# Designing a minibinder for a bacterial DUF6974 domain-containing protein

Target sequence: MLINITIQTFISQNELELSVSRWDQVKHEHMPKLHNLGLERYTTSRIWNQKEKHQLAHIFEYKDQNSMEACLPIWGSIEKLWREKITNKTQSFRGVQIDCLDAADTDG

Starting binder sequence: MSEEERRLLEFLMEALSDYVEEESFDEENAENTYKYAVSLAKKLGLSEEDAEEFVGESIENIRESGLGYEEYKAEFGGEFVEKYRRYLRRRQ

In silico complex, binder last:
Amino acid sequence: MLINITIQTFISQNELELSVSRWDQVKHEHMPKLHNLGLERYTTSRIWNQKEKHQLAHIFEYKDQNSMEACLPIWGSIEKLWREKITNKTQSFRGVQIDCLDAADTDG
Amino acid sequence: MSEEERRLLEFLMEALSDYVEEESFDEENAENTYKYAVSLAKKLGLSEEDAEEFVGESIENIRESGLGYEEYKAEFGGEFVEKYRRYLRRRQ
Repeated sequence: MLINITIQTFISQNELELSVSRWDQVKHEHMPKLHNLGLERYTTSRIWNQKEKHQLAHIFEYKDQNSMEACLPIWGSIEKLWREKITNKTQSFRGVQIDCLDAADTDG
Repeated sequence: MSEEERRLLEFLMEALSDYVEEESFDEENAENTYKYAVSLAKKLGLSEEDAEEFVGESIENIRESGLGYEEYKAEFGGEFVEKYRRYLRRRQ
């Protein structure tokens, strides 16, 4: 599994919350296709321990590198639409999963 | 200059310093940082053309200085703000 961690930085909390709200409105239009192309899980969290910063963490879990590459055009068009209305910076880190310890696995 | 304008100029200067750091080893993230810097300059009132020109010149200045963000801000922050004001006046 390939993991992409993207840190998205906004100029204000209001723009961060606008971004969250806009995604909530449109995510149903995109997620089925992304899942079909091999996006296994997408997690978004608000980062709270960085003073004076307004940041989201996006964690993308792809089946493999080909799946990630297949999803890139979809994310690219979303990003282009976002930049028309929301000023934000993204920085991405990519890695191959080497271990995954799940609480459900400990019971079974 | 408003508090918001000053804050956005600091974000812009930091983004430009990030670009200079990133451009040699992380081309994808450097491109994203460049786009963010241009967006900030436009939000500060520059046209698309002036924003790209100001950003490009500022990248060169930071690159030639050899300084990190905090040192560049301390040494050249005033000059950076004055350059921004000159660009803002060109199209007003």

All structures and binding effects described here are predicted by a model, and none is an experimental finding.

## Round 1: Asn29→Asp

Each round is compared with the template, the best design so far, which is initially the starting binder. Its Asn29, in helix 2, rests against target Gln91 and hydrogen-bonds to the backbone of target Ser92.

The variant ranks about the same and is not kept. Asp29 still meets Gln91 but loses the hydrogen bond, suggesting that this bond contributes little or is offset by rearrangements elsewhere.

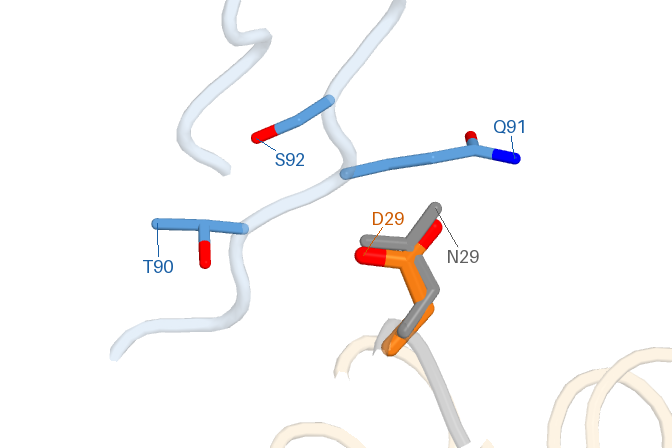
Asn29→Asp beside target Thr90, Gln91 and Ser92, with the old side chain gray, the new one orange and target residues blue. Throughout, dashed lines are the polar contacts of just the one model drawn; the text counts only contacts that most of the models share.

## Round 2: Leu40→Met

Binder Leu40, further along helix 2, lies against target Thr87.

The ranking does not move appreciably, so leucine stays. Met40 contacts target Ile11 instead, while binder Ser39 and Lys43 engage Thr87. One flexible hydrophobic side chain seems able to stand in for another here.

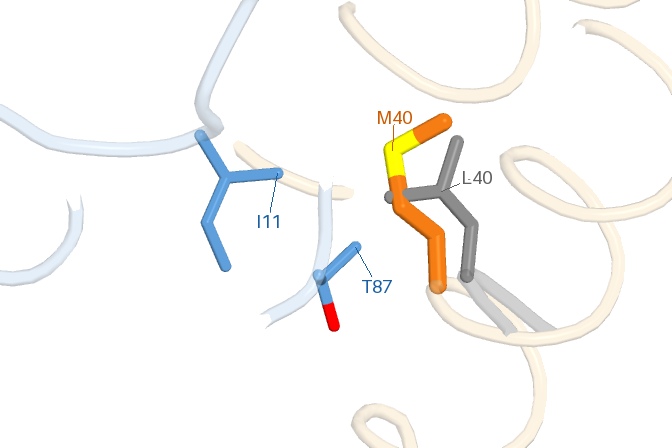
Leu40→Met with target Ile11 and Thr87.

## Round 3: Leu8→Phe + Lys35→Arg + Ser39→Ala + Leu40→Lys

In helix 1, binder Leu8 touches target Ile11. In helix 2, Lys35 leans on target Arg83, Ser39 grazes target Thr87, and Leu40 sits against that same threonine.

By the model, this variant is far less likely to bind, and it is dropped. It cannot be placed reliably on the target. A charge at position 40 or a ring at position 8 could disturb the hydrophobic contacts, but the four changes cannot be separated.

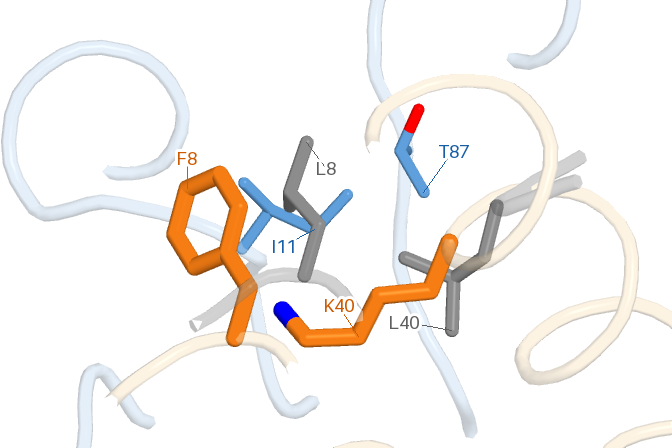
Leu40→Lys and Leu8→Phe with target Ile11 and Thr87.

## Round 4: Phe11→Tyr + Asn29→Asp + Ser58→Asp + Val81→Ile

Binder Phe11, in helix 1, contacts target Ile11, and Asn29 meets target Gln91 and Ser92. Ser58 in helix 3 and Val81 in helix 4 have no lasting target contact.

The combination ranks level with the template, which stands. Tyr11 preserves the contact with target Ile11, and Asp29 this time retains both of the asparagine's interactions. The added hydroxyl seems to leave the ring's role unchanged.

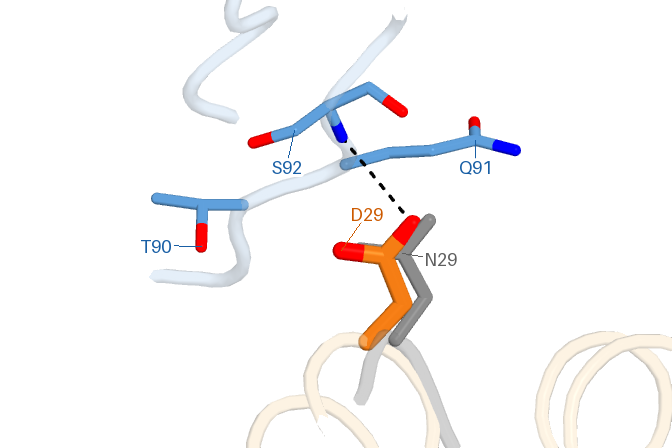
Asn29→Asp with target Thr90, Gln91 and Ser92.

## Round 5: Asn29→Asp + Thr33→Leu

Binder Asn29 lies along target Gln91 and Ser92, and Thr33, a turn further on, rests on target Lys89.

The model finds binding about as likely as before, and neither change is kept. The binder shifts: Asp29 forms a salt bridge with target Arg94, while Leu33 only brushes Lys89. Binder Glu22 and Glu28 lose their salt bridges, but Phe11 picks up target Thr9 and Phe10, so gains may balance losses.

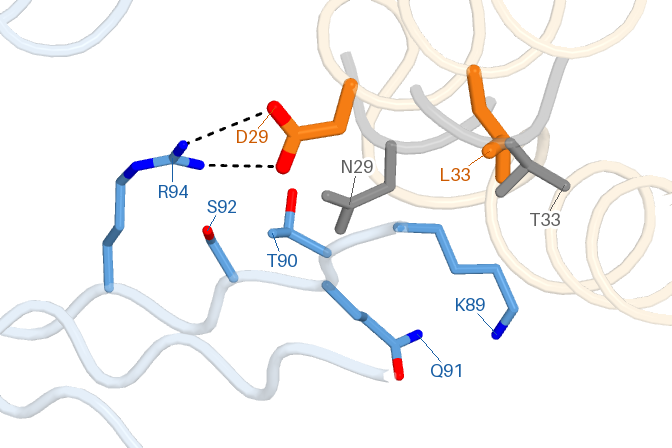
Asn29→Asp and Thr33→Leu with the target stretch from Lys89 to Ser92, plus Arg94.

## Round 6: Glu22→Arg + Asn29→Leu

Binder Glu22, in helix 1, forms a salt bridge with target Lys89, and Asn29 contacts target Gln91 and Ser92.

This pair ranks worse and is discarded. The binder docks differently, with Arg22 pairing with target Glu79 but close to the like charge of target Arg83. Leu29 only skims target Gly76 and Glu79. Reversing a charge that faces Lys89 plausibly disfavors the original arrangement, though the leucine may contribute.

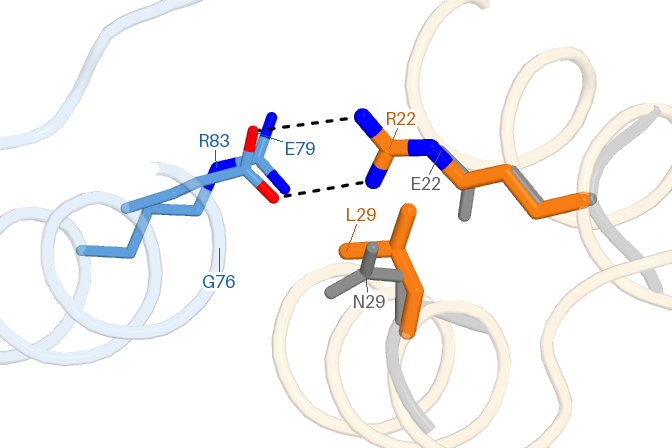
Asn29→Leu and Glu22→Arg with target Gly76, Glu79 and Arg83, the template binder overlaid on the variant's pose.

## Round 7: Glu28→Gln + Lys35→Asp

Both positions are in helix 2, where Glu28 makes a salt bridge with target Arg94 and Lys35 lies against target Arg83.

The ranking is essentially unchanged, as is the template. Gln28 hydrogen-bonds to Arg94, and binder Asp26 takes over the salt bridge, which may cushion the lost charge. Asp35 hardly reaches Arg83 despite their opposite charges.

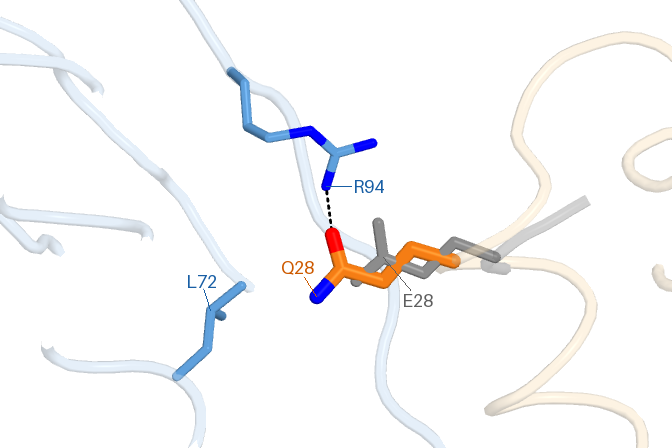
Glu28→Gln with target Leu72 and Arg94.

## Round 8: Lys83→Leu

Binder Lys83 sits in helix 4 and makes no persistent contact with the target.

The model sees no real difference, and lysine remains. Leu83 is also clear of the target, which probably explains why removing the charge matters so little.

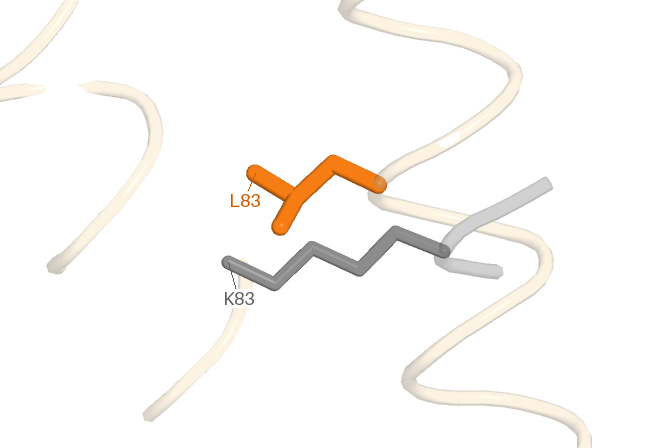
Lys83→Leu, with no target residue near enough to draw.

## Round 9: Tyr36→Asn

Binder Tyr36, in helix 2, spreads across target Thr87, Asn88 and Lys89.

The variant ranks on a par with the template and is set aside. Asn36 contacts target Arg83 as the binder shifts. Binder Glu22 loses target Lys89, while Phe11 gains target Thr9, Phe10 and Thr87. The tyrosine appears replaceable, perhaps because the interface can resettle.

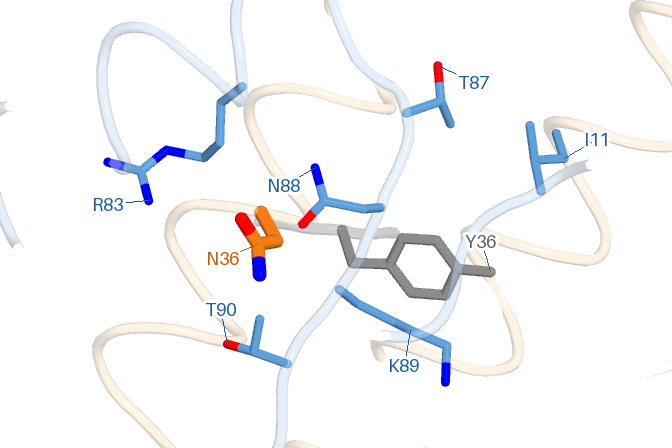
Tyr36→Asn with target Ile11, Arg83 and the stretch from Thr87 to Thr90.

## Round 10: Lys35→Arg + Glu64→Lys + Glu75→Arg + Arg91→Ser

Of these binder residues, only Lys35 has a steady partner, target Arg83. Glu64 is in helix 3, Glu75 in helix 4 and Arg91 in a loop near the chain's end.

Predicted binding holds steady, and nothing is carried forward. Arg35 makes only glancing contact with Arg83, and the other three remain off the interface. Arginine's tolerance here makes it a less likely culprit in round 3.

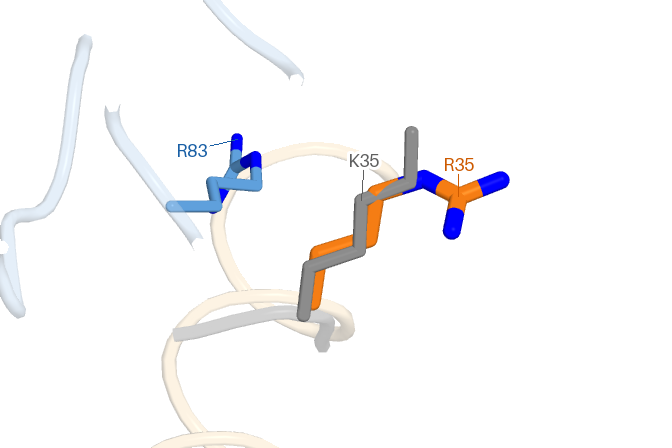
Lys35→Arg with target Arg83.

## Round 11: Leu8→Arg + Asn32→Tyr

Binder Leu8 sits against target Ile11, and Asn32, in helix 2, hydrogen-bonds to target Thr90.

The model rates binding as less likely, so the template stays. No dependable docking emerges. Arginine brings charge to a hydrophobic contact, and tyrosine may be too large beside Thr90. Either could be responsible.

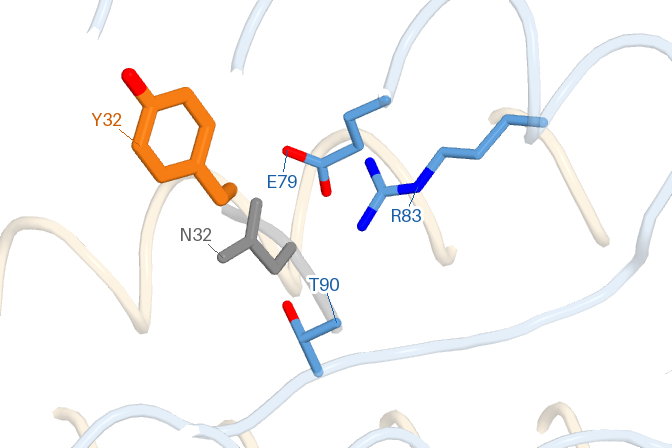
Asn32→Tyr with target Glu79, Arg83 and Thr90.

## Round 12: Asp18→Leu + Glu28→Tyr + Asn29→His + Ser39→Arg

Binder Asp18, in helix 1, and Glu28 form salt bridges with target Lys89 and Arg94, respectively. Asn29 meets target Gln91 and Ser92, and Ser39 lightly touches target Thr87.

The variant ranks far worse and is abandoned. Its position on the target is uncertain. Removing two acids that face positive residues while enlarging several side chains probably spoils both charge matching and fit.

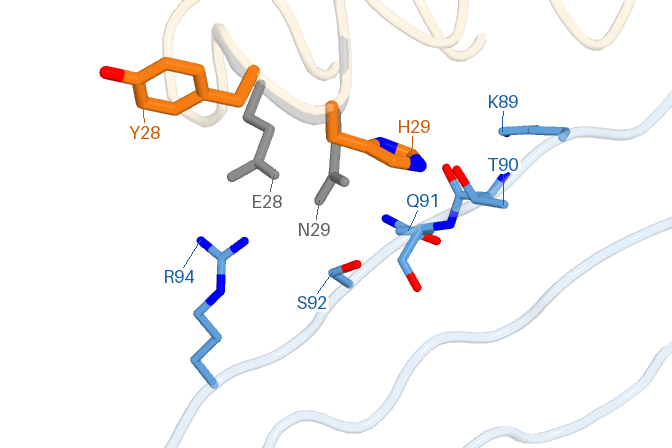
Asn29→His and Glu28→Tyr near target Lys89, Gln91, Ser92 and Arg94, with the variant overlaid on the template's pose.

## Round 13: Ser24→Ala + Asn29→Asp

Binder Ser24 lies in the loop between helices 1 and 2, with no regular target partner. Asn29 contacts target Gln91 and Ser92.

The result is a near tie, leaving the template in place. Asp29 keeps both contacts. Binder Glu14 and Asp26 gain salt bridges to target Lys53 and Arg94, while Asp18 loses its bridge to target Lys89. Aspartate at 29 again looks neutral.

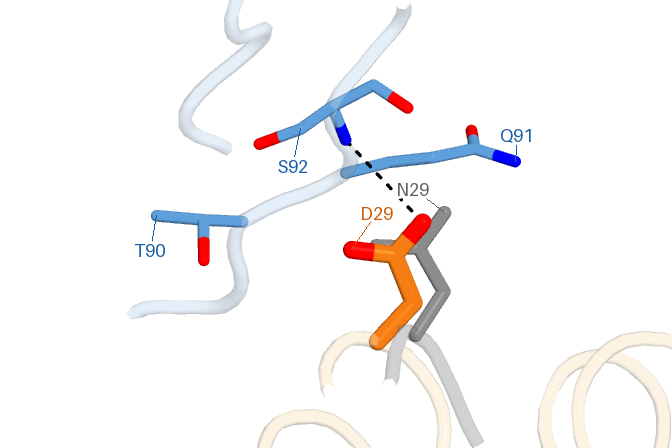
Asn29→Asp next to target Thr90, Gln91 and Ser92.

## Round 14: Asn29→Ala + Asn32→Ser

These binder asparagines sit a helical turn apart, facing a target strand. Asn29 contacts target Gln91 and Ser92, and Asn32 hydrogen-bonds to target Thr90.

By the model, the variant is far more likely to bind, and it becomes the template. Ala29 stays against Gln91 without the Ser92 bond, while Ser32 hydrogen-bonds to both the backbone and the side chain of Thr90. Binder Asp26 and Thr33 gain hydrogen bonds to target Gln91 and Lys89, and Leu40 leaves target Thr87. Smaller side chains may let helix 2 sit more snugly on the strand, although neither change is tested alone.

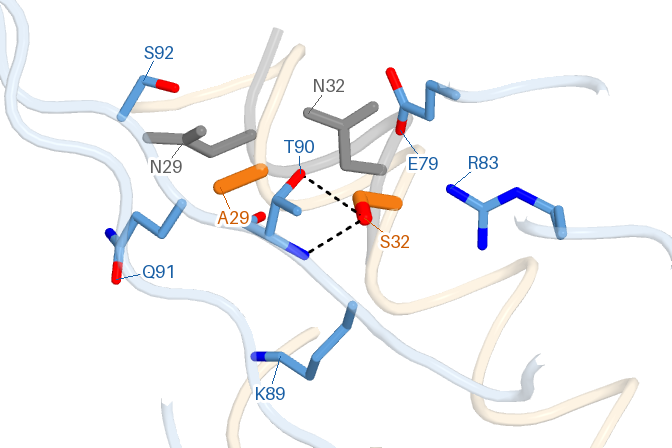
Asn32→Ser and Asn29→Ala with target Glu79, Arg83 and the stretch from Lys89 to Ser92.

## Round 15: Arg7→Asp + Asp18→Glu + Ser32→Asn + Lys43→Arg

In the new template, Arg7 of helix 1 hydrogen-bonds to the backbone of target Ile11, Asp18 pairs with target Lys89, and Ser32 holds target Thr90. Lys43, in helix 2, touches target Ile11 and Thr87 and forms a salt bridge with target Glu15.

These changes rank far worse and are not adopted. The model no longer settles on a trustworthy complex. Restoring asparagine may undo the fit at Thr90, and aspartate cannot donate a hydrogen bond as Arg7 does, but the cause remains unresolved.

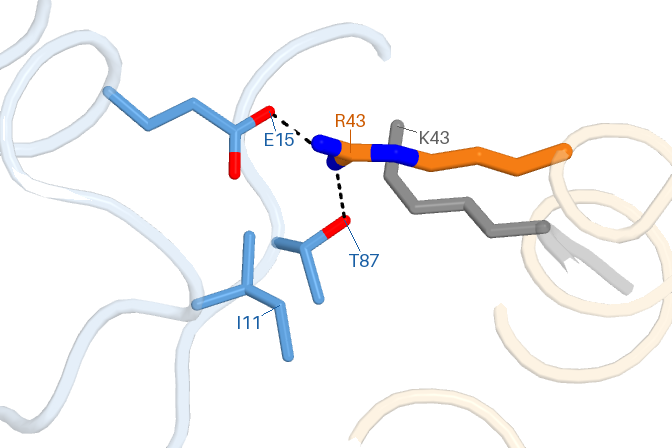
Lys43→Arg with target Ile11, Glu15 and Thr87.

## Round 16: Glu27→Gly + Ser32→Tyr

Binder Glu27, early in helix 2, has no steady target contact. Ser32 is hydrogen-bonded to target Thr90.

Binding becomes far less likely by the model, and the template is retained. As in round 11, a variant carrying Tyr32 has no credible placement, consistent with limited room at Thr90. Glycine could also loosen the helix.

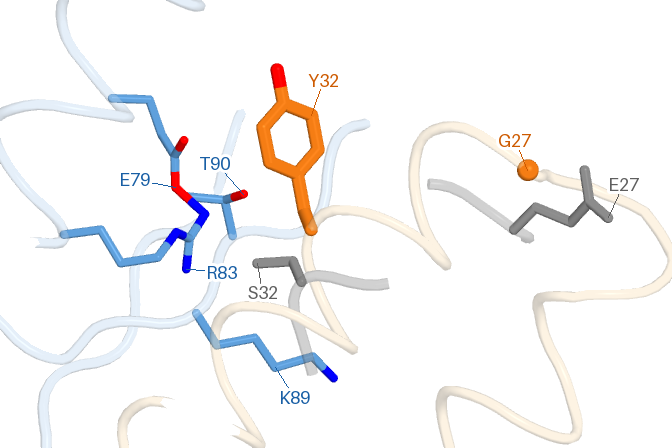
Ser32→Tyr and Glu27→Gly with target Glu79, Arg83, Lys89 and Thr90.

## Round 17: Phe11→Ile

The ring of binder Phe11 rests against target Ile11.

This single change ranks far better and joins the template. Binder Ile11 keeps the same partner. Binder Ser39 gains a hydrogen bond to target Thr87, while Thr33 loses one to target Lys89. These contacts alone do not explain so large a gain. A compact, branched side chain may fit better than the rings of phenylalanine or tyrosine.

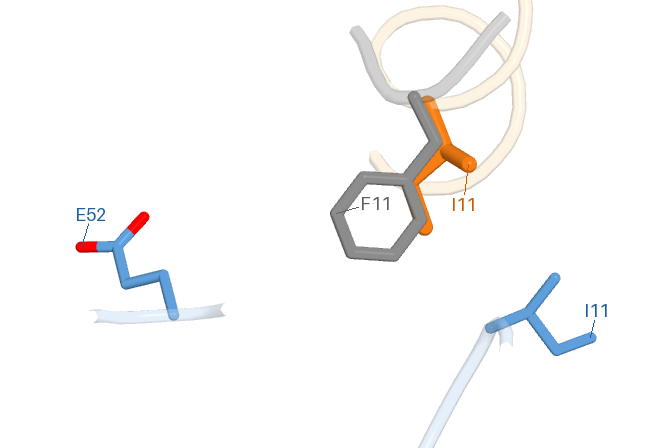
Phe11→Ile with target Ile11 and Glu52.

## Round 18: Phe25→Lys + Leu40→Ile + Ile62→Val + Glu75→Arg

Binder Leu40 now lies against target Ile11. Phe25 in the loop after helix 1, Ile62 in helix 3 and Glu75 in helix 4 have no lasting target contacts.

The variant ranks better, and all four changes are kept. Ile40 still touches target Ile11, and the other three stay off the interface. The gain could come from a closer hydrophobic fit or from effects within the binder, but the contacts do not say which.

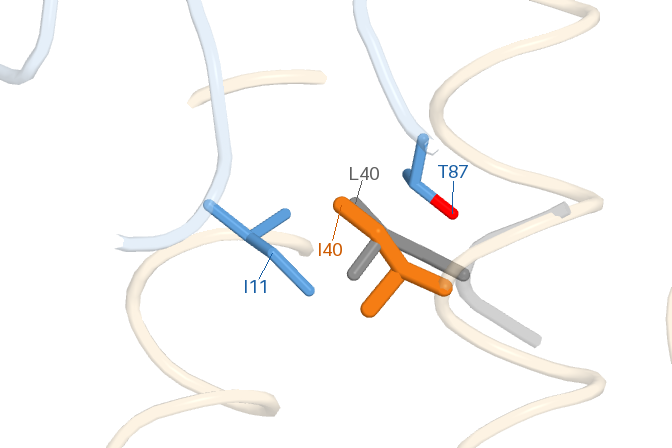
Leu40→Ile with target Ile11 and Thr87.

## What the target wants from a binder

The round 18 design is the best overall, ranking far better than the start, with a confidently predicted interface. It carries Phe11→Ile + Phe25→Lys + Asn29→Ala + Asn32→Ser + Leu40→Ile + Ile62→Val + Glu75→Arg.

Final binder sequence: MSEEERRLLEILMEALSDYVEEESKDEEAAESTYKYAVSIAKKLGLSEEDAEEFVGESIENVRESGLGYEEYKARFGGEFVEKYRRYLRRRQ

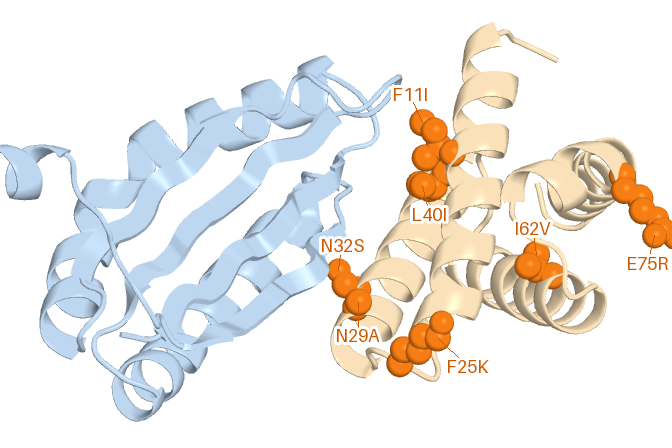
The final complex, with the target pale blue, the binder pale orange and side chains that differ from the start as orange spheres.

The predictions favor aliphatic side chains around target Ile11, supplied by binder Leu8, Ile11 and Ile40. Isoleucine at binder position 11 is the one gain traced to a single change. Binder Arg7 adds a backbone hydrogen bond to this site, and Lys43 borders it while pairing with target Glu15.

Along the target strand from Lys89 to Gln91, the model favors small residues: Ala29 against Gln91, together with Ser32 hydrogen-bonded to Thr90. Binder Asp26, Thr33, Tyr36 and Ser39 extend the contact from target Gln91 back to Thr87, though Tyr36 is replaceable in the starting design. Binder acids Glu14, Asp18 and Glu28 complement target Lys53, Lys89 and Arg94, respectively, and binder position 35 tolerates either charge.

The predictions argue against bulk at binder position 32, positive charge at 8, 22 or 40, and removing several interface acids at once. Each warning comes from changes made in combination, so none is established for a single residue.